The site on this DUF2513 domain-containing protein from Gammaproteobacteria posed a problem of mixed chemistry: its strands carried acidic side chains among nonpolar ones, while the adjoining helices and loop presented lysines beside further hydrophobic surface. A single binder, here a nanobody, had to accommodate both charges and the oily patches between them. All structures and binding effects described here were computed, not measured.

Target sequence: MKEYESVEKILHDFSQLEKNNIFPFLREEFGTINTAYLLYQAIDQGVDIYAYLVNGKSIIEFDVSNTDNSISKNEIITVEEYAKTIQGKGKAKLVARNNLNALLKKAITQ

Starting nanobody: QVQLVESGGGLVQAEGSLRLSCLVSGDVFGLGILGWYRQAPGKQREFVARIGSGGTTKYADSVRGRFTISKDNSKKTLYLQMGSLQPEDTAVYYCRLRGAFDYWGQGTQVTVSS

Modelled complex:
């Protein structure tokens, strides 16, 4: 079947994007990187949008071009600023808070 | 249930202005990237503008300087202020919330006459 890629190939391709494009970009933006964890991803027209939790303190959102993997920064906010946006009732906000807390724990123990 | 409901479309003369609104129901406002897209008859849907969690905006080149995206967190509403409208801006305008979820509105028609 040639219509879809295996899970192994998908994971490999993402790992290469991180190594070759995303992590160098993050190092340029933050200098020393102790931790960098994917917070969320969104597919859009011609780009994919990524957000990473960096050093347990900052969240950076950026576009990656589907054509040449070039990266364009959108914004950097603090964990505290992001946490305010995900407060409130509802399952989706609870899931977002649980995910953030899990990544923060990983950042501390590294 | 999550719904995105656009309003504010209509007929306007060239060089005129309109303000579009998108009310986000459900507890998802703030969980992603809010944006506006448009589709003219016979064309592919295209990006217009988006606004991030921290308020940073991005625009298609064709609307930069003429359109302004904003949001009001307390009203759970996304806005598009459209100025200096041209016939080429005629389209159905869609609101989108994109992140862990992908939600679209039904669209609102904007028609710009000469």
């Amino acid at each position: 079947m040639k219509e879809y890629e295996s899970v192994e190939k998908i994971l490999h391709d993402f790992s290469q994007l991180e190594k070759n494009n995303i992590f160098p970009f993050l190092r340029e933006e933050f200098g020393t990187i102790n931790t960098a964890y994917l917070l969320y991803q969104a597919i859009d027209q011609g780009v994919d949008i990524y957000a990473y939790l960096v050093n347990g303190k900052s969240i950076i959102e950026f576009d990656v071009s589907n054509t040449d993997n070039s990266i364009s920064k959108n914004e950097i906010i603090t964990v505290e600023e992001y946490a305010k946006t995900i407060q409130g009732k509802g399952k989706a906000k609870l899931v977002a808070r649980n995910n953030l807390n899990a990544l923060l724990k990983k950042a501390i123990t590294q | 249930q999550v719904q995105l409901v656009e309003s504010g479309g209509g007929l306007v003369q060239a060089e005129g202005s309109l303000r579009l609104s998108c009310l986000v129901s459900g507890d998802v406002f703030g969980l992603g990237i809010l944006g506006w897209y448009r589709q003219a008859p016979g064309k592919q849907r295209e990006f217009v503008a988006r606004i991030g969690s921290g308020g940073t905006t991005k625009y298609a080149d064709s609307v930069r300087g003429r359109f302004t995206i904003s949001k009001d967190n307390s009203k759970k509403t996304l806005y598009l202020q459209m100025g200096s409208l041209q016939p080429e801006d005629t389209a159905v305008y869609y609101c989108r919330l994109r992140g862990a979820f992908d939600y679209w509105g039904q669209g609102t028609q904007v028609t710009v006459s000469s």

Residues were numbered sequentially along each chain, not by an antibody scheme. Each mutant was made from the working design, the best so far, and compared with it.

The first mutant, G30Q, replaced a CDR1 glycine that lay lightly against target Thr85. Relative to the starting design, predicted binding deteriorated. No reliable pose emerged, so contacts could not explain the loss, although the loop may have needed the small size or backbone freedom of glycine.

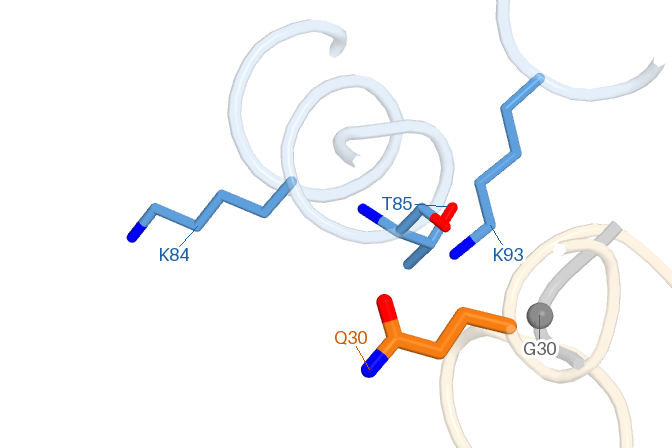
G30Q laid onto the earlier pose near target Lys84, Thr85 and Lys93, with the old side chain gray, the new one orange and target residues blue. Dashes in these pictures mark polar contacts in a single prediction; the description keeps to bonds found in a majority of the models.

R98Q changed a CDR3 arginine that packed against target Ala42 and Ile43 and hydrogen-bonded to the Ile43 backbone. The mutant was predicted to perform much like the working design and was not kept. Glutamine retained the Ala42 contact and the hydrogen bond, suggesting that the positive charge was dispensable here.

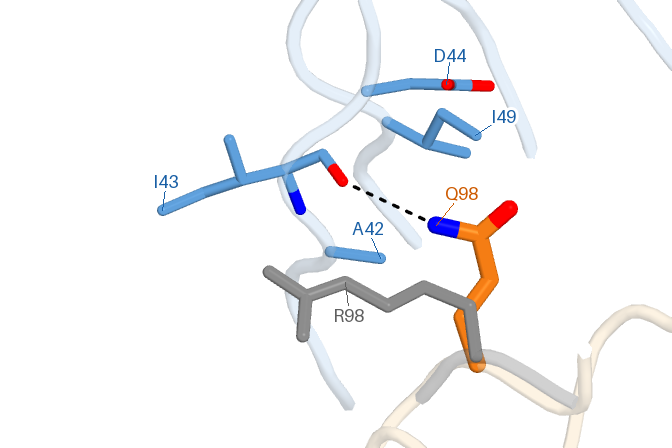
R98Q beside target Ala42, Ile43, Asp44 and Ile49.

G30F+S53A altered the glycine near target Thr85 and a CDR2 serine whose backbone hydrogen-bonded to target Glu75. With both applied, computed binding was reduced. The complex could not be placed with confidence. The result resembled that of G30Q, but the two changes could not be separated.

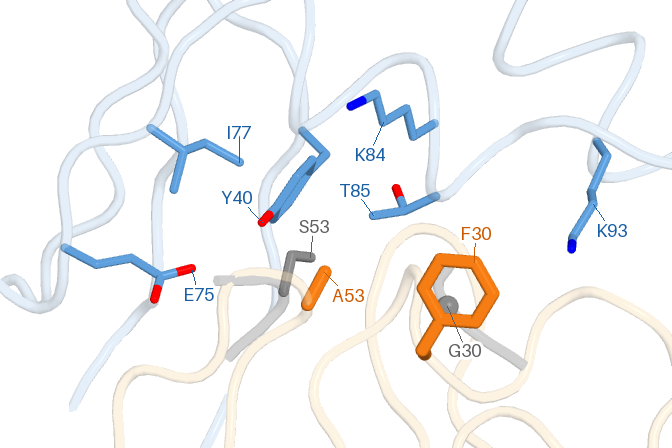
G30F+S53A laid onto the earlier pose, with target Tyr40, Glu75, Ile77, Lys84, Thr85 and Lys93.

K58N removed a CDR2 lysine that formed a salt bridge with target Asp63. In its presence, modelled binding appeared essentially unaffected, and lysine was retained. Asparagine only grazed target Asn74. The salt bridge was perhaps expendable because binder Arg50 also paired with Asp63.

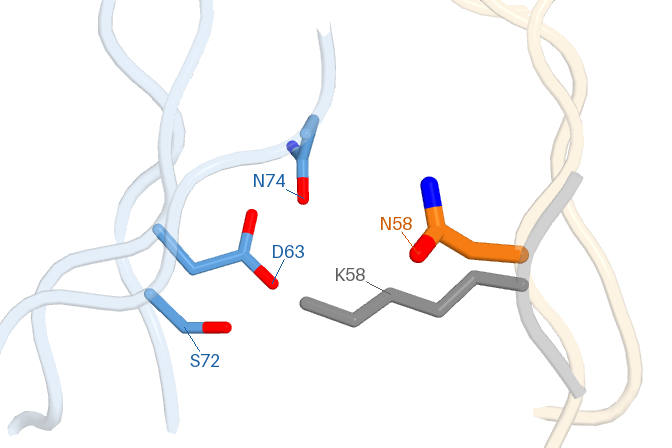
K58N near target Asp63, Ser72 and Asn74.

R50L replaced that CDR2 arginine, which also hydrogen-bonded to target Asn74. With leucine, the predicted affinity fell, and no dependable pose was found. A nonpolar side chain could supply neither interaction and probably left the acidic strand surface poorly compensated.

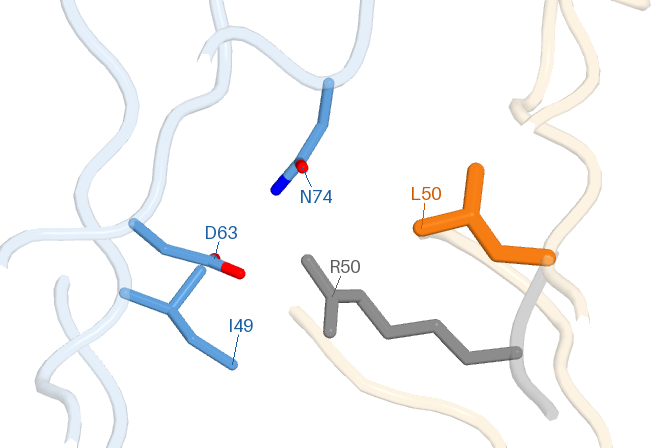
R50L with target Ile49, Asp63 and Asn74.

R98M returned to the CDR3 arginine lying on target Ala42 and Ile43. In predicted binding, this mutant was greatly improved, and it became the working design. Methionine kept the Ala42 contact without the hydrogen bond to Ile43, while binder Phe101 gained packing against target Val95. Since neutral but polar glutamine had brought no benefit, the gain probably came from placing a flexible, nonpolar chain on a hydrophobic patch, where polar groups are costly to strip of water.

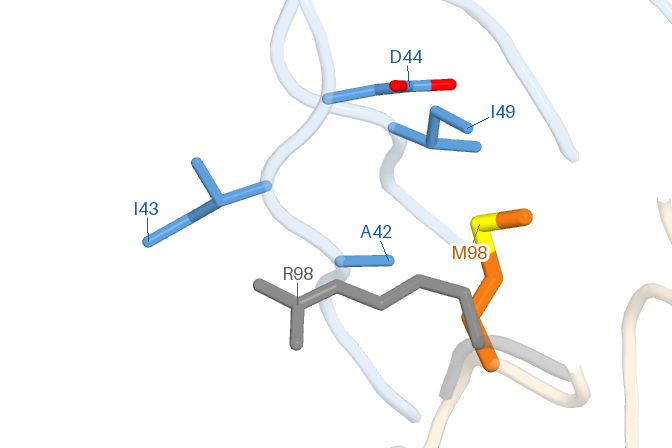
R98M beside target Ala42, Ile43, Asp44 and Ile49.

L31P+S53P changed the CDR1 leucine resting on target Ile86, Ala92 and Lys93, along with the serine backbone-bonded to target Glu75. Predicted binding deteriorated sharply. Pro31 reached target Ala96 but lost Ile86, and Pro53 shifted to target Tyr40 and Thr85. Binder Phe29 and Gly30 lost their backbone hydrogen bonds to target Lys93 and Thr85. Proline may have distorted CDR1, although neither change was tested alone.

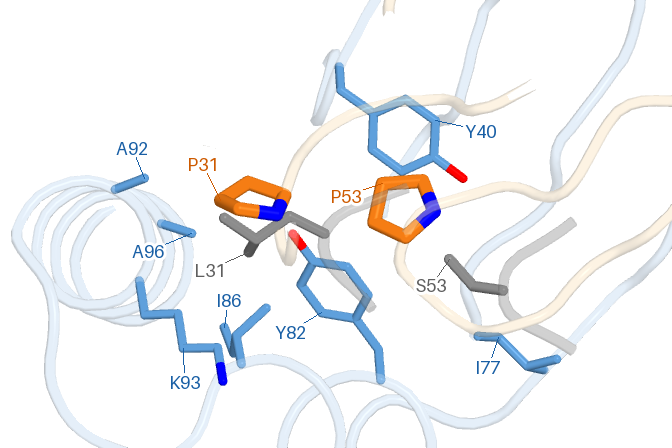
L31P+S53P with target Tyr40, Ile77, Tyr82, Ile86, Ala92, Lys93 and Ala96.

G32V added a branched side chain to a CDR1 glycine in marginal contact with target Tyr40. The mutant was predicted to underperform the working design by a wide margin. Valine found no stable partner, binder Leu31 lost target Ile86, and the backbone bond from binder Phe29 to target Lys93 disappeared. The added bulk apparently displaced its neighbours.

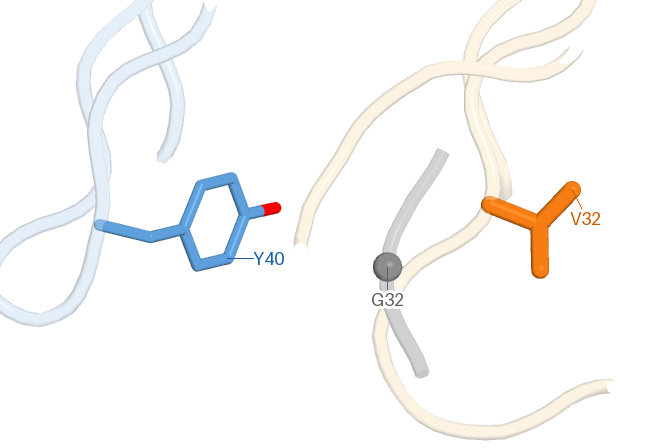
G32V beside target Tyr40.

D27N+G52K neutralized a CDR1 aspartate that contacted target Lys89 and formed a salt bridge with Lys93, and enlarged a CDR2 glycine bordering target Glu75. With the pair applied, modelled binding was reduced. The nanobody adopted a different pose, in which Asn27 skimmed target Lys84 and Thr85, and Lys52 paired with target Asp63. That new salt bridge evidently did not make up for the rearrangement, which either change could have caused.

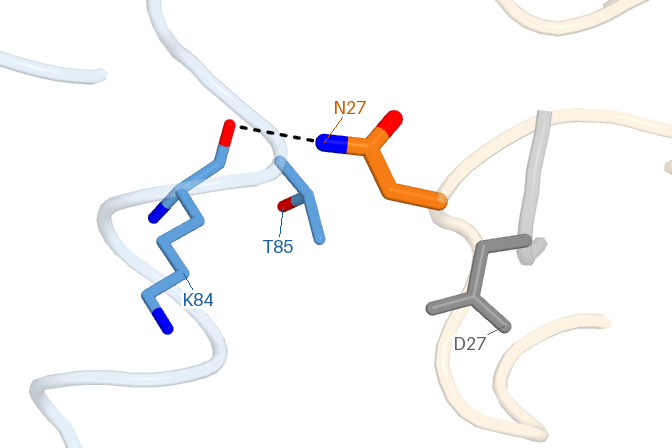
D27N near target Lys84 and Thr85, with the old binder laid onto the new pose.

L31W enlarged the leucine seated against target Ile86, Ala92 and Lys93. In the presence of tryptophan, computed binding appeared greatly diminished. The ring kept those contacts and added target Ala96, but binder Phe29 and Gly30 again lost their backbone bonds, and binder Phe101 left target Val95. As in the proline mutant, extra contact at this position seemed to come at the expense of the loop's fit.

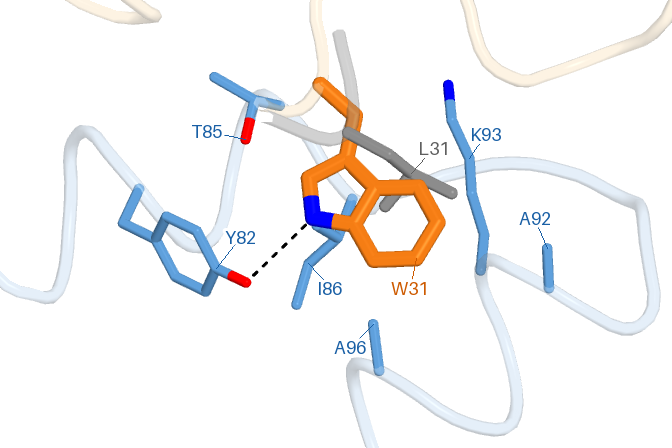
L31W with target Tyr82, Thr85, Ile86, Ala92, Lys93 and Ala96.

G52S gave a small polar side chain to the CDR2 glycine at the edge of target Glu75. The predicted affinity rose, and the change joined R98M in the working design. Serine hydrogen-bonded to target Glu61 and packed against Glu75. Binder Arg50 gained a salt bridge with target Asp44, although binder Ser53 lost its backbone bond to Glu75. The hydroxyl was probably short enough to satisfy a carboxylate without crowding the interface.

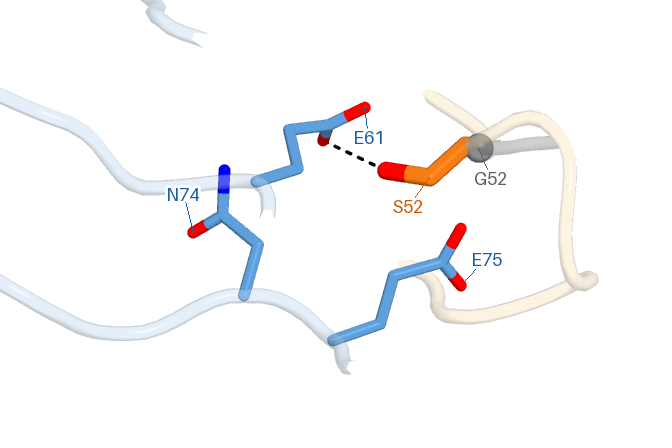
G52S with target Glu61, Asn74 and Glu75.

G55D placed an acid at another CDR2 glycine that only brushed target Glu75. Predicted binding was about unchanged, and the mutant was set aside. Aspartate remained just as peripheral, which may explain why the like charges carried no evident penalty.

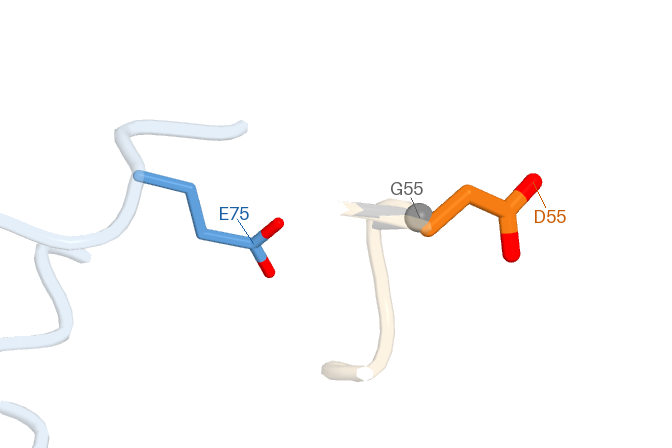
G55D beside target Glu75.

G55S put a neutral hydroxyl at the same glycine near target Glu75. Computed binding again stayed about level, so glycine remained. Serine formed no substantial contact, consistent with a tolerant position that contributed little.

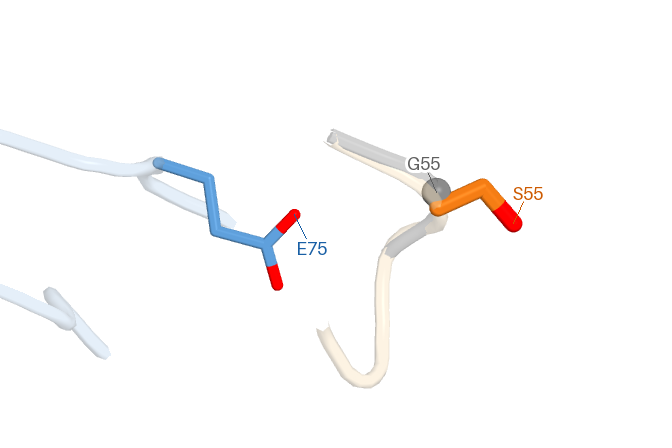
G55S beside target Glu75.

G30K replaced the CDR1 glycine, whose backbone now hydrogen-bonded to target Thr85. The mutant was predicted to fall far short of the working design. Lysine made only glancing contact with Thr85, binder Phe29 lost its bond to target Lys93, and binder Leu31 lost target Ala92. New polar contacts elsewhere, including a salt bridge from binder Asp27 to Lys93, apparently could not offset the disturbed loop.

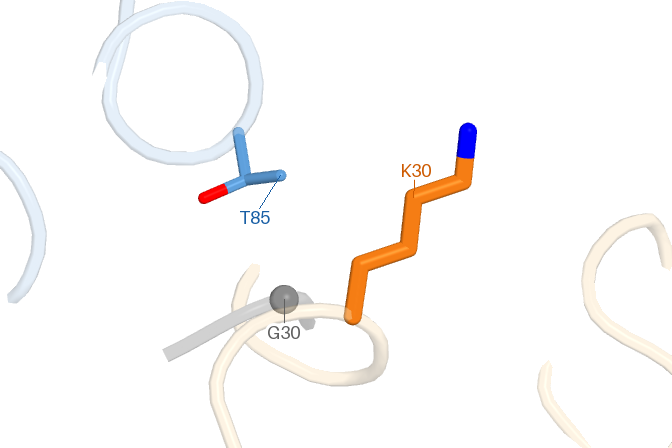
G30K beside target Thr85.

S53P+A100W changed the CDR2 serine, now loosely adjacent to target Glu75, Ile77, Tyr82 and Thr85, and a CDR3 alanine that scarcely reached target Tyr40. With both applied, predicted binding was enhanced, and the pair entered the working design. Pro53 packed against target Tyr82. Trp100 covered target Leu39, Tyr40, Ala96 and Asn99 and hydrogen-bonded to Tyr82, while binder Met98 gained target Ile49. The large ring plausibly filled unused space between strand and helix, but the benefit could not be assigned to either change alone. The result also suggested that L31P had been the more damaging part of the earlier proline pair.

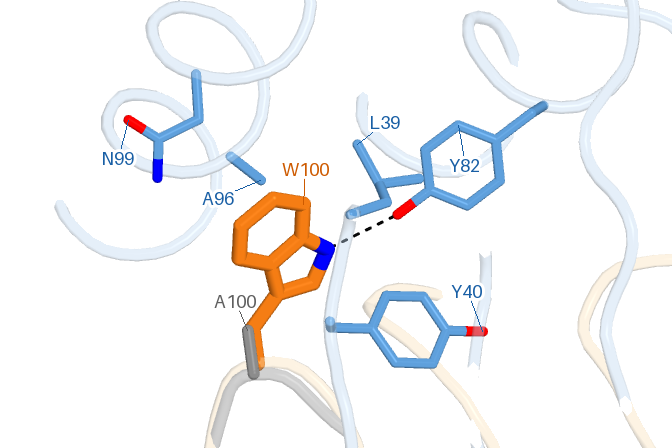
A100W with target Leu39, Tyr40, Tyr82, Ala96 and Asn99.

G30L introduced an aliphatic side chain at the glycine backbone-bonded to target Thr85. In its presence, modelled binding appeared diminished. Leucine packed against Thr85 in place of the hydrogen bond, and binder Phe29 lost its bond to target Lys93. Polar, charged and nonpolar replacements had all fared worse, pointing to a need for glycine's size or flexibility.

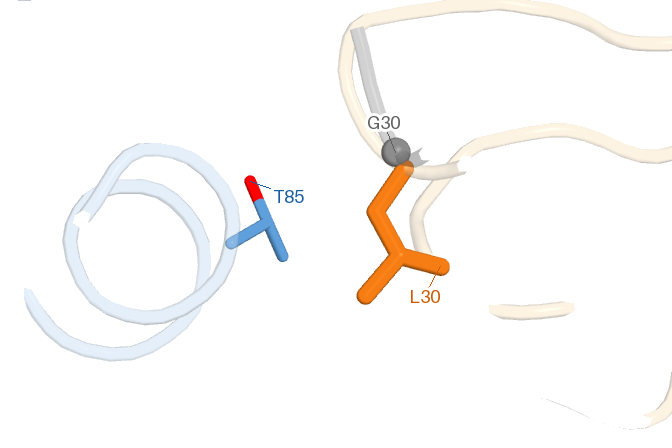
G30L beside target Thr85.

W100H shrank the CDR3 ring that spanned target Leu39, Tyr40, Ala96 and Asn99 and bonded to Tyr82. The predicted affinity stayed about where it was, and tryptophan was kept. Histidine preserved only the Tyr40 packing and the Tyr82 hydrogen bond, and binder Pro53 lost its contact with Tyr82. An aromatic ring able to hydrogen-bond therefore seemed sufficient, with the wider coverage adding little.

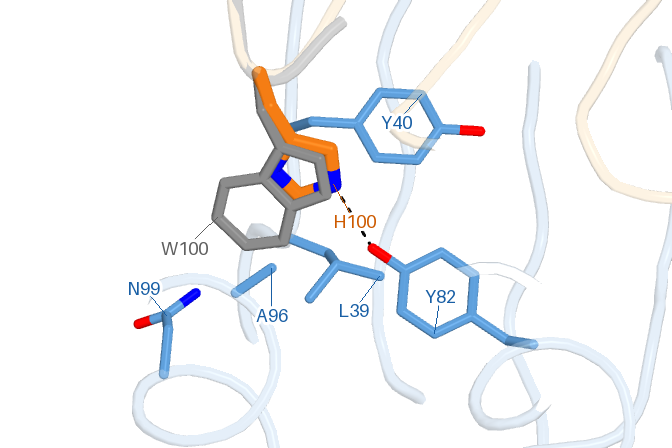
W100H with target Leu39, Tyr40, Tyr82, Ala96 and Asn99.

R50F replaced the CDR2 arginine, which by then formed salt bridges with target Asp44 and Asp63 and packed against Ile49. Predicted binding was severely impaired, and no trustworthy pose was obtained. Together with R50L, this suggested that hydrophobic bulk could not substitute for a positive charge between the aspartates.

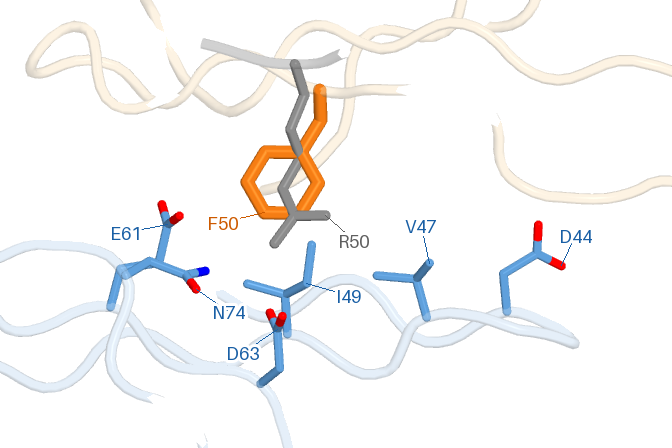
R50F with target Asp44, Val47, Ile49, Glu61, Asp63 and Asn74.

The best design overall carried G52S+S53P+R98M+A100W. It was predicted to bind far better than the starting nanobody, and its interface was modelled with confidence.

Final nanobody: QVQLVESGGGLVQAEGSLRLSCLVSGDVFGLGILGWYRQAPGKQREFVARISPGGTTKYADSVRGRFTISKDNSKKTLYLQMGSLQPEDTAVYYCRLMGWFDYWGQGTQVTVSS

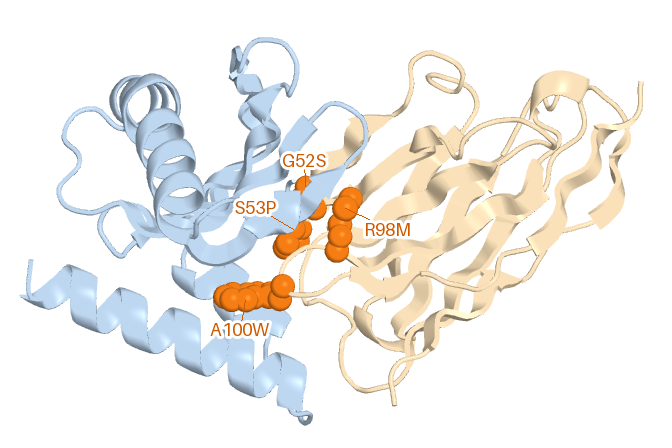
The final complex, with the target pale blue, the binder pale orange and the side chains that differ from the start shown as orange spheres.

The predictions favored a binder that met each part of the site with matching chemistry. On the acidic strands, this meant arginine at position 50 for target Asp44 and Asp63 and a small hydrogen-bond donor at 52 for target Glu61. Binder Tyr37 and Arg96 also engaged Asp44, and Thr56 held target Glu75, though these were never varied. On the nonpolar surface, the models favored methionine over polar residues at 98, against target Ala42 and Ile49, and a hydrogen-bonding aromatic ring at 100, against target Tyr40 and Tyr82, introduced together with proline at 53. Along the helices, they favored the original CDR1, with glycines at 30 and 32 flanking a leucine on target Ile86, Ala92 and Lys93. Positions 55 and 58 tolerated the changes tried. The choices to avoid, by prediction, were hydrophobic replacements for Arg50 and any added bulk or rigidity at positions 30 to 32, even where it created new contacts.